The target is a DM13 domain-containing protein from an unclassified Leptolyngbya, shown here as a sequence that may be one domain of it: MSTFSGLEGHTTTGSIGVAVIAGVGGDLAFQNFQTDADTSDLRAYLTIRGDLSKRTVDLGALQQTSGSFNVPFPDDTDISLFNVLIVKSGDRCIGKAHIA

The starting design is a 92-residue minibinder: SNLTPEERIEARVNAMYDVIEKKEQQGNIEKSDKYLRKAKQFYNELFSPENLGTAKEIARKYSSPKKGAIALARFLESKGFDAAELIKDLQQ

Folding the sequences together gives this model.
């Protein structure tokens, strides 16, 4: 399921798709993203089962913190290895979504 | 007993991920990567509208997450997915 769930008592909503442009690379498409968490320091991570202590891809600080926007993943990322996107606000995990 | 049907399917898929972690800890990264791709693909297929009902039924039928994982993988084999190596490793 690609829909966000909230974590650590936060409400986080919206959905995630994978957007690929042939010959250019791939993005995660955040759709209608919204959170009640502090948005001053949102970061996103590709993970296996939401486990930040294992293999992850740091997608960096989110440039847009609500609505619909794309976040590129690095060129050498094998997206097929990662099944859960985690969004953190500072040190707190505030939302997760399955990556199809 | 208190898991939703969807959570029961996830618990069985998590048994697949547990095998994957073991292979990675043993240094077999190529097999770990192969299985990560398969487990993600299997999750997506089990939750598809076509398969979700059957996946729920299988997950309910087998109380052991490991036996349920094997049964779900065999169901997907009947749909044309390659799970032979993963099933063998789940049986060990």
């Amino acid at each position: 399921m690609s829909t966000f769930s909230g974590l650590e008592g936060h409400t986080t909503t919206g959905s995630i798709g994978v957007a690929v442009i042939a010959g250019v690379g791939g993005d995660l498409a955040f759709q209608n993203f919204q959170t009640d968490a502090d948005t001053s320091d949102l970061r996103a991570y590709l993970t296996i089962r939401g486990d930040l202590s294992k293999r992850t891809v740091d997608l960096g600080a989110l440039q847009q913190t609500s609505g619909s926007f794309n976040v590129p993943f690095p060129d050498d990322t094998d997206i097929s290895l990662f099944n859960v996107l985690i969004v953190k606000s500072g040190d707190r995990c505030i939302g997760k979504a399955h990556i199809a | 007993s208190n898991l939703t049907p969807e959570e029961r399917i996830e618990a069985r898929v998590n048994a697949m991920y547990d095998v994957i972690e073991k292979k990675e800890q043993q240094g077999n990264i190529e097999k770990s990567d192969k299985y990560l791709r398969k487990a993600k693909q299997f999750y997506n297929e089990l939750f598809s509208p076509e398969n979700l009902g059957t996946a729920k039924e299988i997950a309910r039928k087998y109380s052991s997450p490991k036996k349920g994982a094997i049964a779900l993988a065999r169901f997907l084999e009947s749909k044309g997915f390659d799970a032979a190596e993963l099933i063998k490793d789940l049986q060990q």

The site includes the target's charged loop residues R49, D51, K54, R55 and D78, a largely hydrophobic patch around I48, L81 and F82, and nearby N83, H98 and A100. The binder meets it with its first two helices. Every structure here is computed, and so is every verdict on whether binding rises, falls or holds.

The first round tries G53->A + I70->K + R74->K, in binder helices 3 and 4, where none of the old residues steadily touches the target. Suppose someone claims this variant binds better than the starting design: do you agree? The prediction disagrees, putting them about equal. The new residues make no lasting contact either, which probably explains the tie. The starting design remains the current lead.

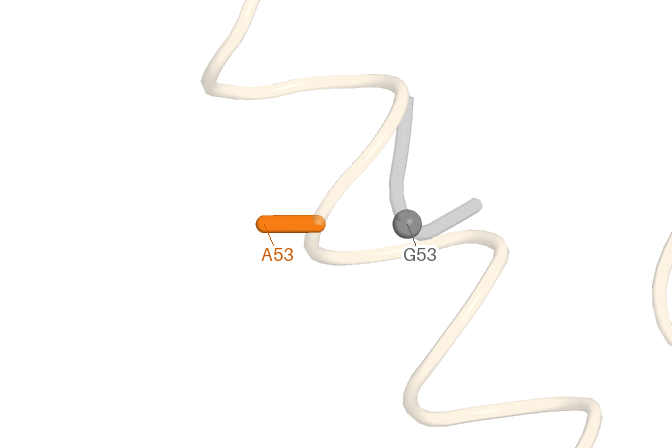
Binder swap G53->A, with no target residue near enough to draw; close-ups show old side chains in gray, new ones in orange and target residues in blue. Each close-up shows one of several predicted models, with close polar atoms joined by dashes; the text follows the consensus of the predictions, so the two can differ.

Binder E21 in helix 1 forms a salt bridge with target R49, close to the like-charged D51. Binder K40 in helix 2 hydrogen-bonds to the backbone of target I79 and F82 and rests against F82, N83 and A100. Gain, loss or no change from E21->D + K40->V? A large predicted loss, with no reliable bound arrangement. Aspartate shortens the acid's reach and valine's side chain cannot hydrogen-bond, so either swap could be responsible.

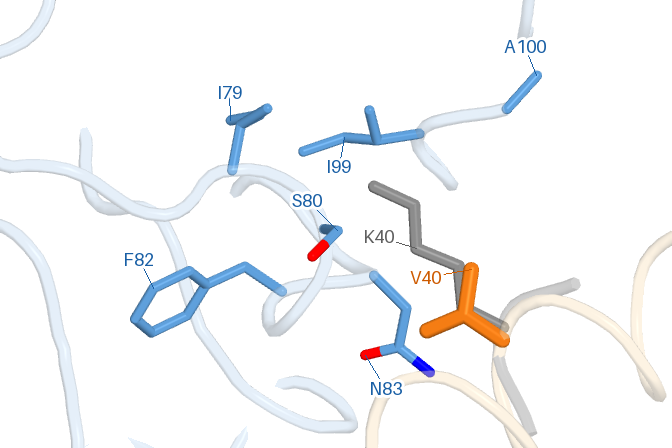
Binder swap K40->V, with target I79, F82, N83 and A100.

Binder D18 in helix 1 also pairs with target R49, while binder L36 in helix 2 sits against target I48 and L81. Which way does affinity move with D18->S + L36->F? Downward, in the model. S18 loses the salt bridge, while F36 extends its contact to target F82 and N83. Binder Y43 gains a hydrogen bond to target H98, but binder Y17 leaves target I48 and binder E24 parts from target R55. The larger ring may be nudging its neighbours out of place.

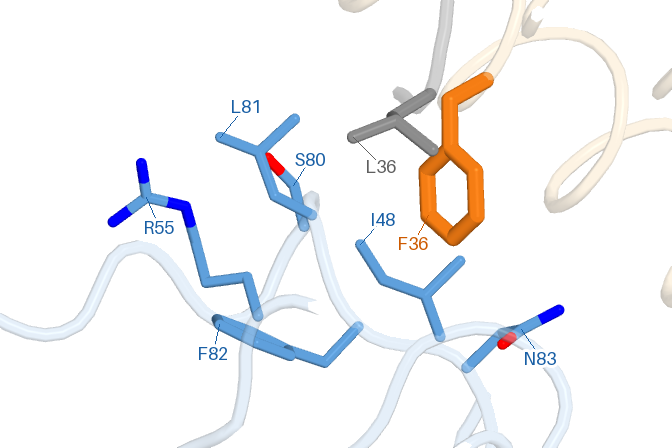
Binder swap L36->F, with target I48, L81, F82 and N83.

Now take D18->N + I29->E + Y43->W. Binder D18 pairs with target R49, while in helix 2, I29 grazes target R55 and Y43 leans on target H98. Would the binder bind better or worse? Much worse, by the prediction. W43 still meets H98, but N18 and E29 hold no steady contact. Neutralizing the acid beside R49 is a plausible cost, though it is not tested alone.

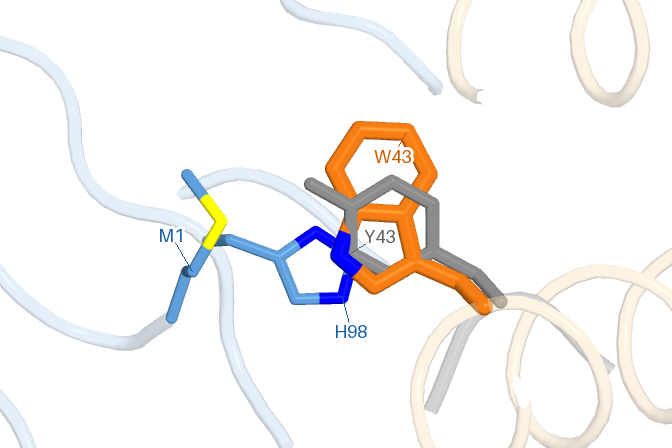
Binder swap Y43->W, with target M1 and H98.

Binder Y17 in helix 1 lies against target I48 and R49 and hydrogen-bonds to N83. Binder D33 in helix 2 pairs with target R55 and touches L81. Does Y17->E + D33->N make a better binder? No, the computed binding is far weaker. E17 keeps the bond to N83 and adds a salt bridge to R49, but gives up I48. N33 stays on L81 and holds R55 by a hydrogen bond. An extra charge pair may be poor payment for an aromatic ring covering hydrophobic surface.

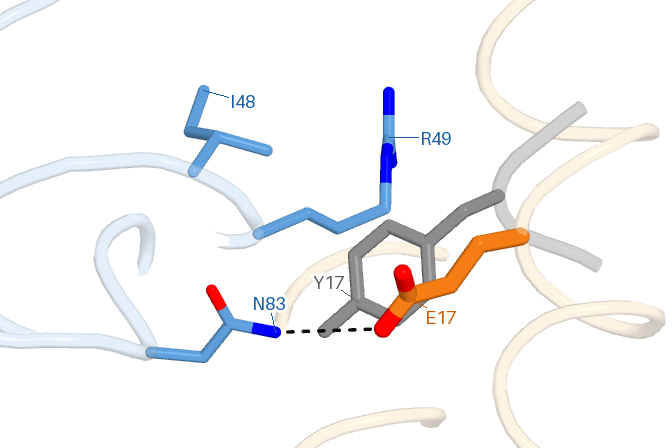
Binder swap Y17->E, with target I48, R49 and N83.

Binder R37 in helix 2 forms a salt bridge with target D78, hydrogen-bonds to S80 and lies along S80 and L81. Binder L36 covers target I48 and L81, and Y43 meets target H98. Would you accept the claim that L36->K + R37->F + Y43->E improves on the current lead? The prediction rejects it: the variant is far worse, with no trustworthy pose. Putting a charge on the hydrophobic patch and taking away D78's partner are both likely costs.

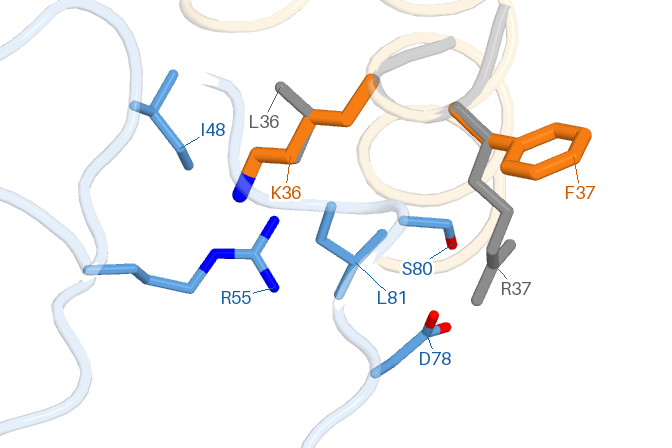
Binder swaps R37->F + L36->K laid onto the earlier pose, with target I48, D78, S80 and L81.

Binder K31 in helix 2 has no steady target contact, and Y43 rests on target H98. Is K31->I + Y43->W a gain, a loss or neither? A predicted loss. I31 stays off the target and W43 keeps the H98 contact, so the contacts offer no explanation. Both tryptophan variants fall behind, which casts suspicion on the bulkier ring without isolating it.

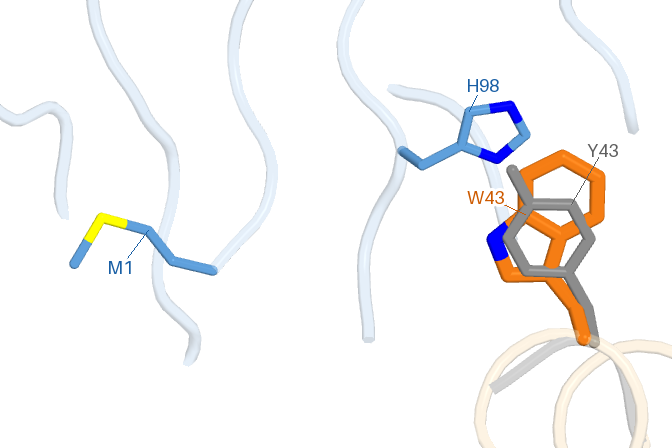
Binder swap Y43->W, shown beside target H98 and M1.

Consider D33->N + L36->Q + Y43->Q, replacing the binder residues that meet target R55 and L81, I48 and L81, and H98, respectively. Where does affinity go? Sharply downward, as modelled. N33 hydrogen-bonds to R55 and stays on L81. Q36 keeps I48 but trades L81 for a hydrogen bond to R55, and Q43 only brushes target N83 and H98. Binder F47 picks up target M1. The thinner cover over L81 and H98 probably outweighs the new contacts.

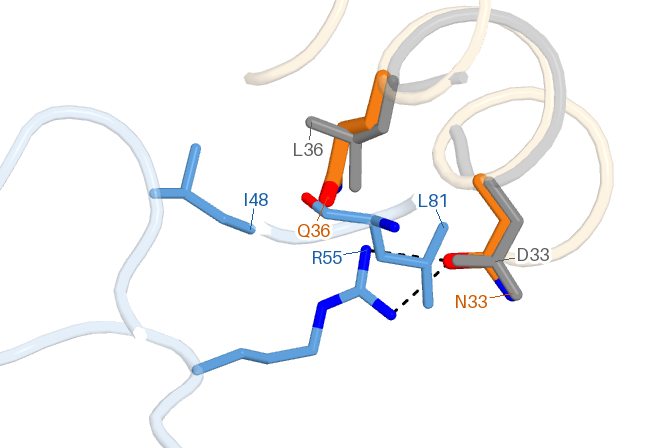
Binder swaps L36->Q + D33->N, with target I48, R55 and L81.

Binder D33 pairs with target R55 beside L81, and binder Y43 lies on target H98. Would binding be better or worse after D33->N + Y43->R? Better, the prediction says, and this pair becomes the current lead. N33 hydrogen-bonds to R55 and keeps L81, while R43 both rests on H98 and hydrogen-bonds to it. Arginine's long, flat-tipped side chain may suit the histidine ring, though neither swap can take sole credit. The earlier setbacks with N33 now look more like the work of its companion swaps.

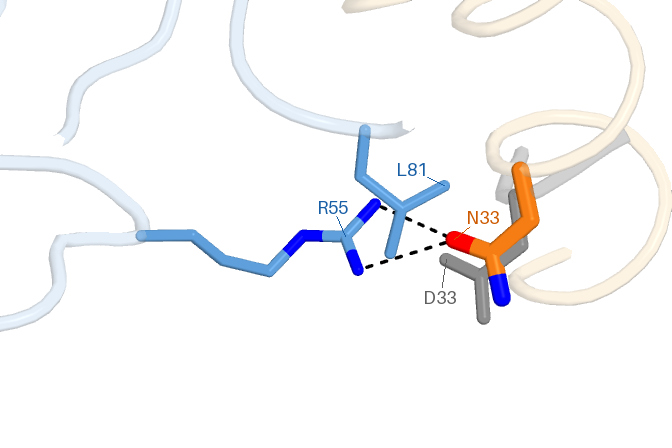
Binder swap D33->N, with target R55 and L81.

In the current lead, binder E21 bridges to both target R49 and K54, still near D51, and binder N44 in helix 2 touches target A100. Does E21->V + N44->F improve the binder? No, it is expected to bind far more weakly. F44 stays on A100, but V21 hardly reaches R49, and binder N14 loses its hydrogen bond to that arginine. Any relief from repulsion by D51 seems too small to replace the salt bridges.

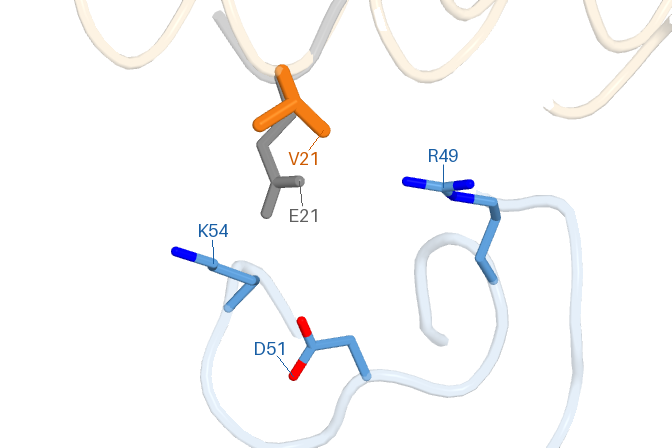
Binder swap E21->V, with target R49, D51 and K54.

Binder S32 in helix 2 just skims target R55, while F47 in the same helix and E57 in helix 3 have no steady target contact. The claim is that S32->A + F47->L + E57->K beats the current lead: agree or disagree? Agree, it is predicted to bind better, and these swaps are carried forward too. The contacts do not show why: A32 still only skims R55, L47 and K57 stay clear, and binder K40 no longer rests against target F82. Alanine favors helices, so a steadier binder fold is one possibility.

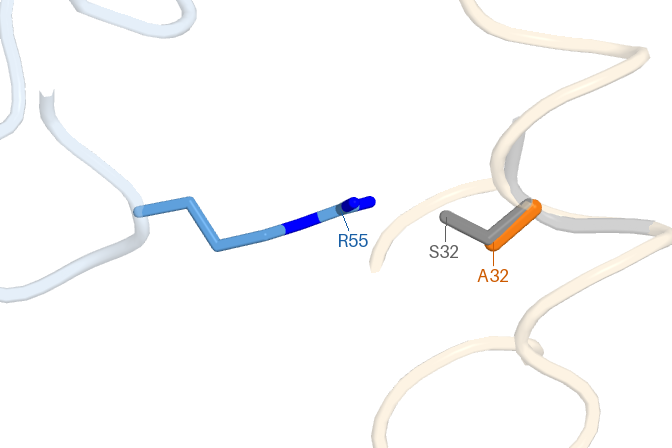
Binder swap S32->A, with target R55.

Binder R37 engages target D78, S80 and L81, and binder R43 now simply rests on target H98. Gain, loss or no change from R37->I + R43->K? A heavy computed loss, with no convincing pose. Isoleucine cannot supply the salt bridge or hydrogen bond, and lysine keeps the charge at 43 but lacks arginine's flat tip. The first looks the more disruptive.

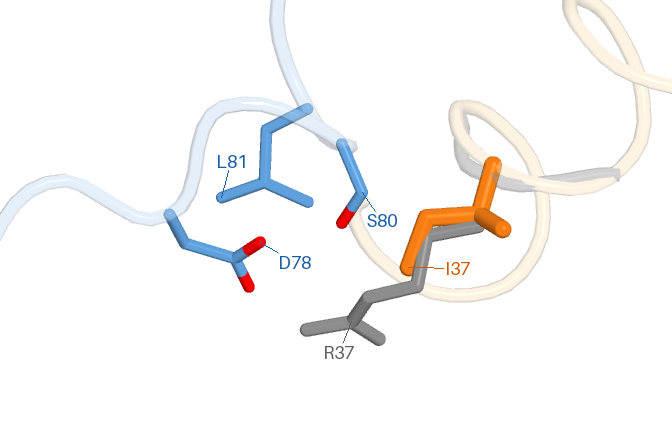
Binder swap R37->I laid onto the earlier pose, with target D78, S80 and L81.

In which direction does affinity move with D18->F + L36->V + R43->N, given that binder D18 pairs with target R49, L36 covers target I48 and L81, and R43 lies on target H98? Steeply down in the prediction, which cannot place the binder with confidence. The acid is gone, and the shorter side chains at 36 and 43 may fall short of their partners.

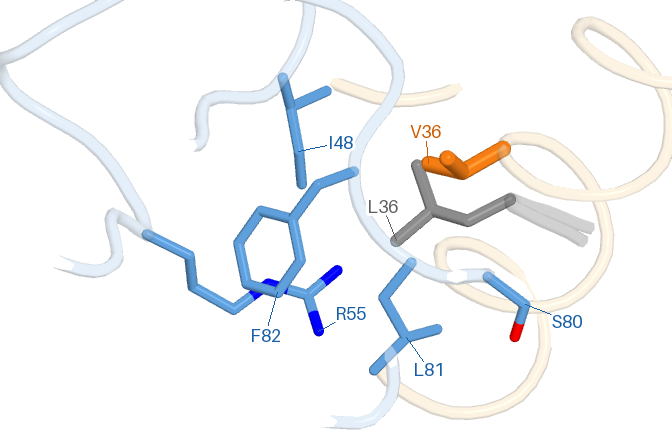
Binder swap L36->V, with target I48, L81 and F82.

Binder D18 and N33 hold target R49 and R55, respectively, and binder R37 holds target D78 and S80. Would the design bind better or worse with D18->Y + N33->F + R37->T? Far worse, according to the model, and its position on the target is uncertain. The rings carry no charge or amide for the target's arginines, and threonine is short and neutral, so several polar links probably go at once.

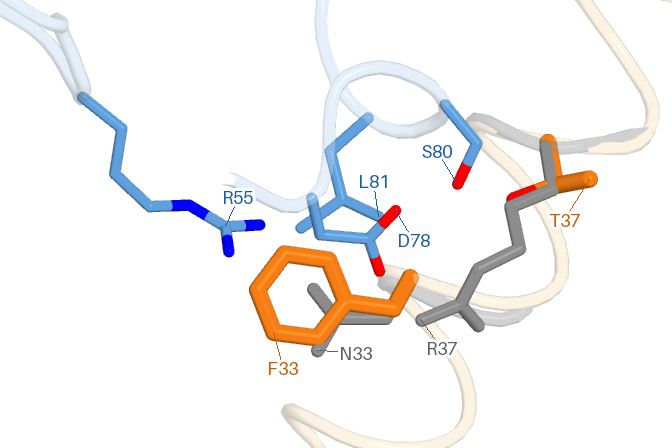
Binder swaps N33->F + R37->T laid onto the earlier pose, with target R55, D78, S80 and L81.

In helix 1, binder E21 pairs with target R49 and K54, and E24 with target R55. Binder K40 bonds to the backbone of target I79 and F82, alongside N83, I99 and A100. Does E21->M + E24->R + K40->R make a stronger binder? No, a much weaker one is predicted, with no dependable pose. Methionine removes a charge, R24 would likely repel R55, and arginine may be too broad for the lysine's niche.

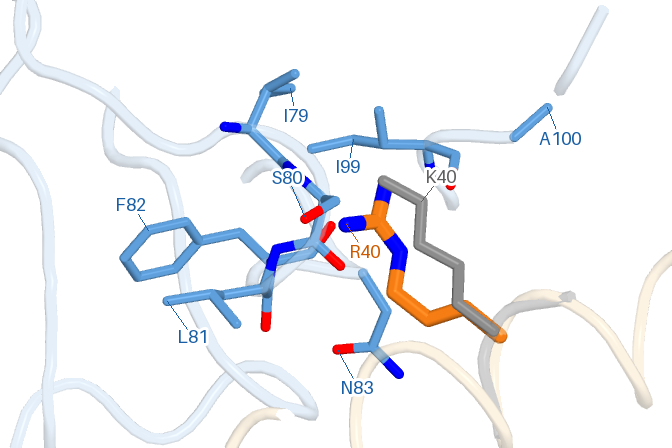
Binder swap K40->R laid onto the earlier pose, with target I79, F82, N83 and A100.

Binder D18 meets target R49, N33 meets target R55 and L81, and R37 meets target D78, S80 and L81. Do you agree that D18->H + N33->E + R37->F should outdo the current lead? The calculation disagrees strongly and finds no credible complex. E33 could in principle pair with R55, but that seems unlikely to offset losing the charges at 18 and 37.

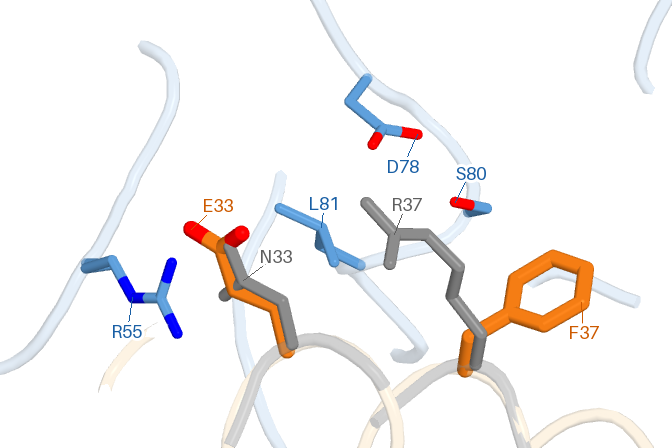
Binder swaps R37->F + N33->E laid onto the earlier pose, with target R55, D78, S80 and L81.

The best design overall carries S32->A + D33->N + Y43->R + F47->L + E57->K: SNLTPEERIEARVNAMYDVIEKKEQQGNIEKANKYLRKAKQFRNELLSPENLGTAKKIARKYSSPKKGAIALARFLESKGFDAAELIKDLQQ

It is predicted to bind far better than the starting design, with a confidently modelled interface in which binder E10 also hydrogen-bonds to target H98.

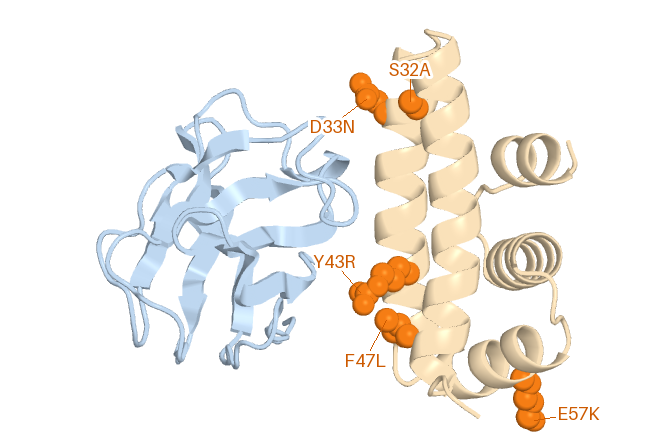
The final complex, with the target in pale blue, the binder in pale orange and side chains that differ from the start as orange spheres.

So what does this target want? Since swaps always come in groups, each preference is an inference. Along binder helix 1, the predictions favor acids at 18, 21 and 24 facing target R49, K54 and R55, and tyrosine at 17 covering target I48 while bonding to N83. Along helix 2, they favor leucine at 36 on target I48 and L81, arginine at 37 for target D78 and S80, and lysine at 40 for the backbone of target I79 and F82. Asparagine at 33 and arginine at 43 do well together against target R55 and H98. The predictions weigh against removing those acids, replacing R37 or K40, making position 36 polar or changing its size, and putting tryptophan at 43, even when the swap adds a contact.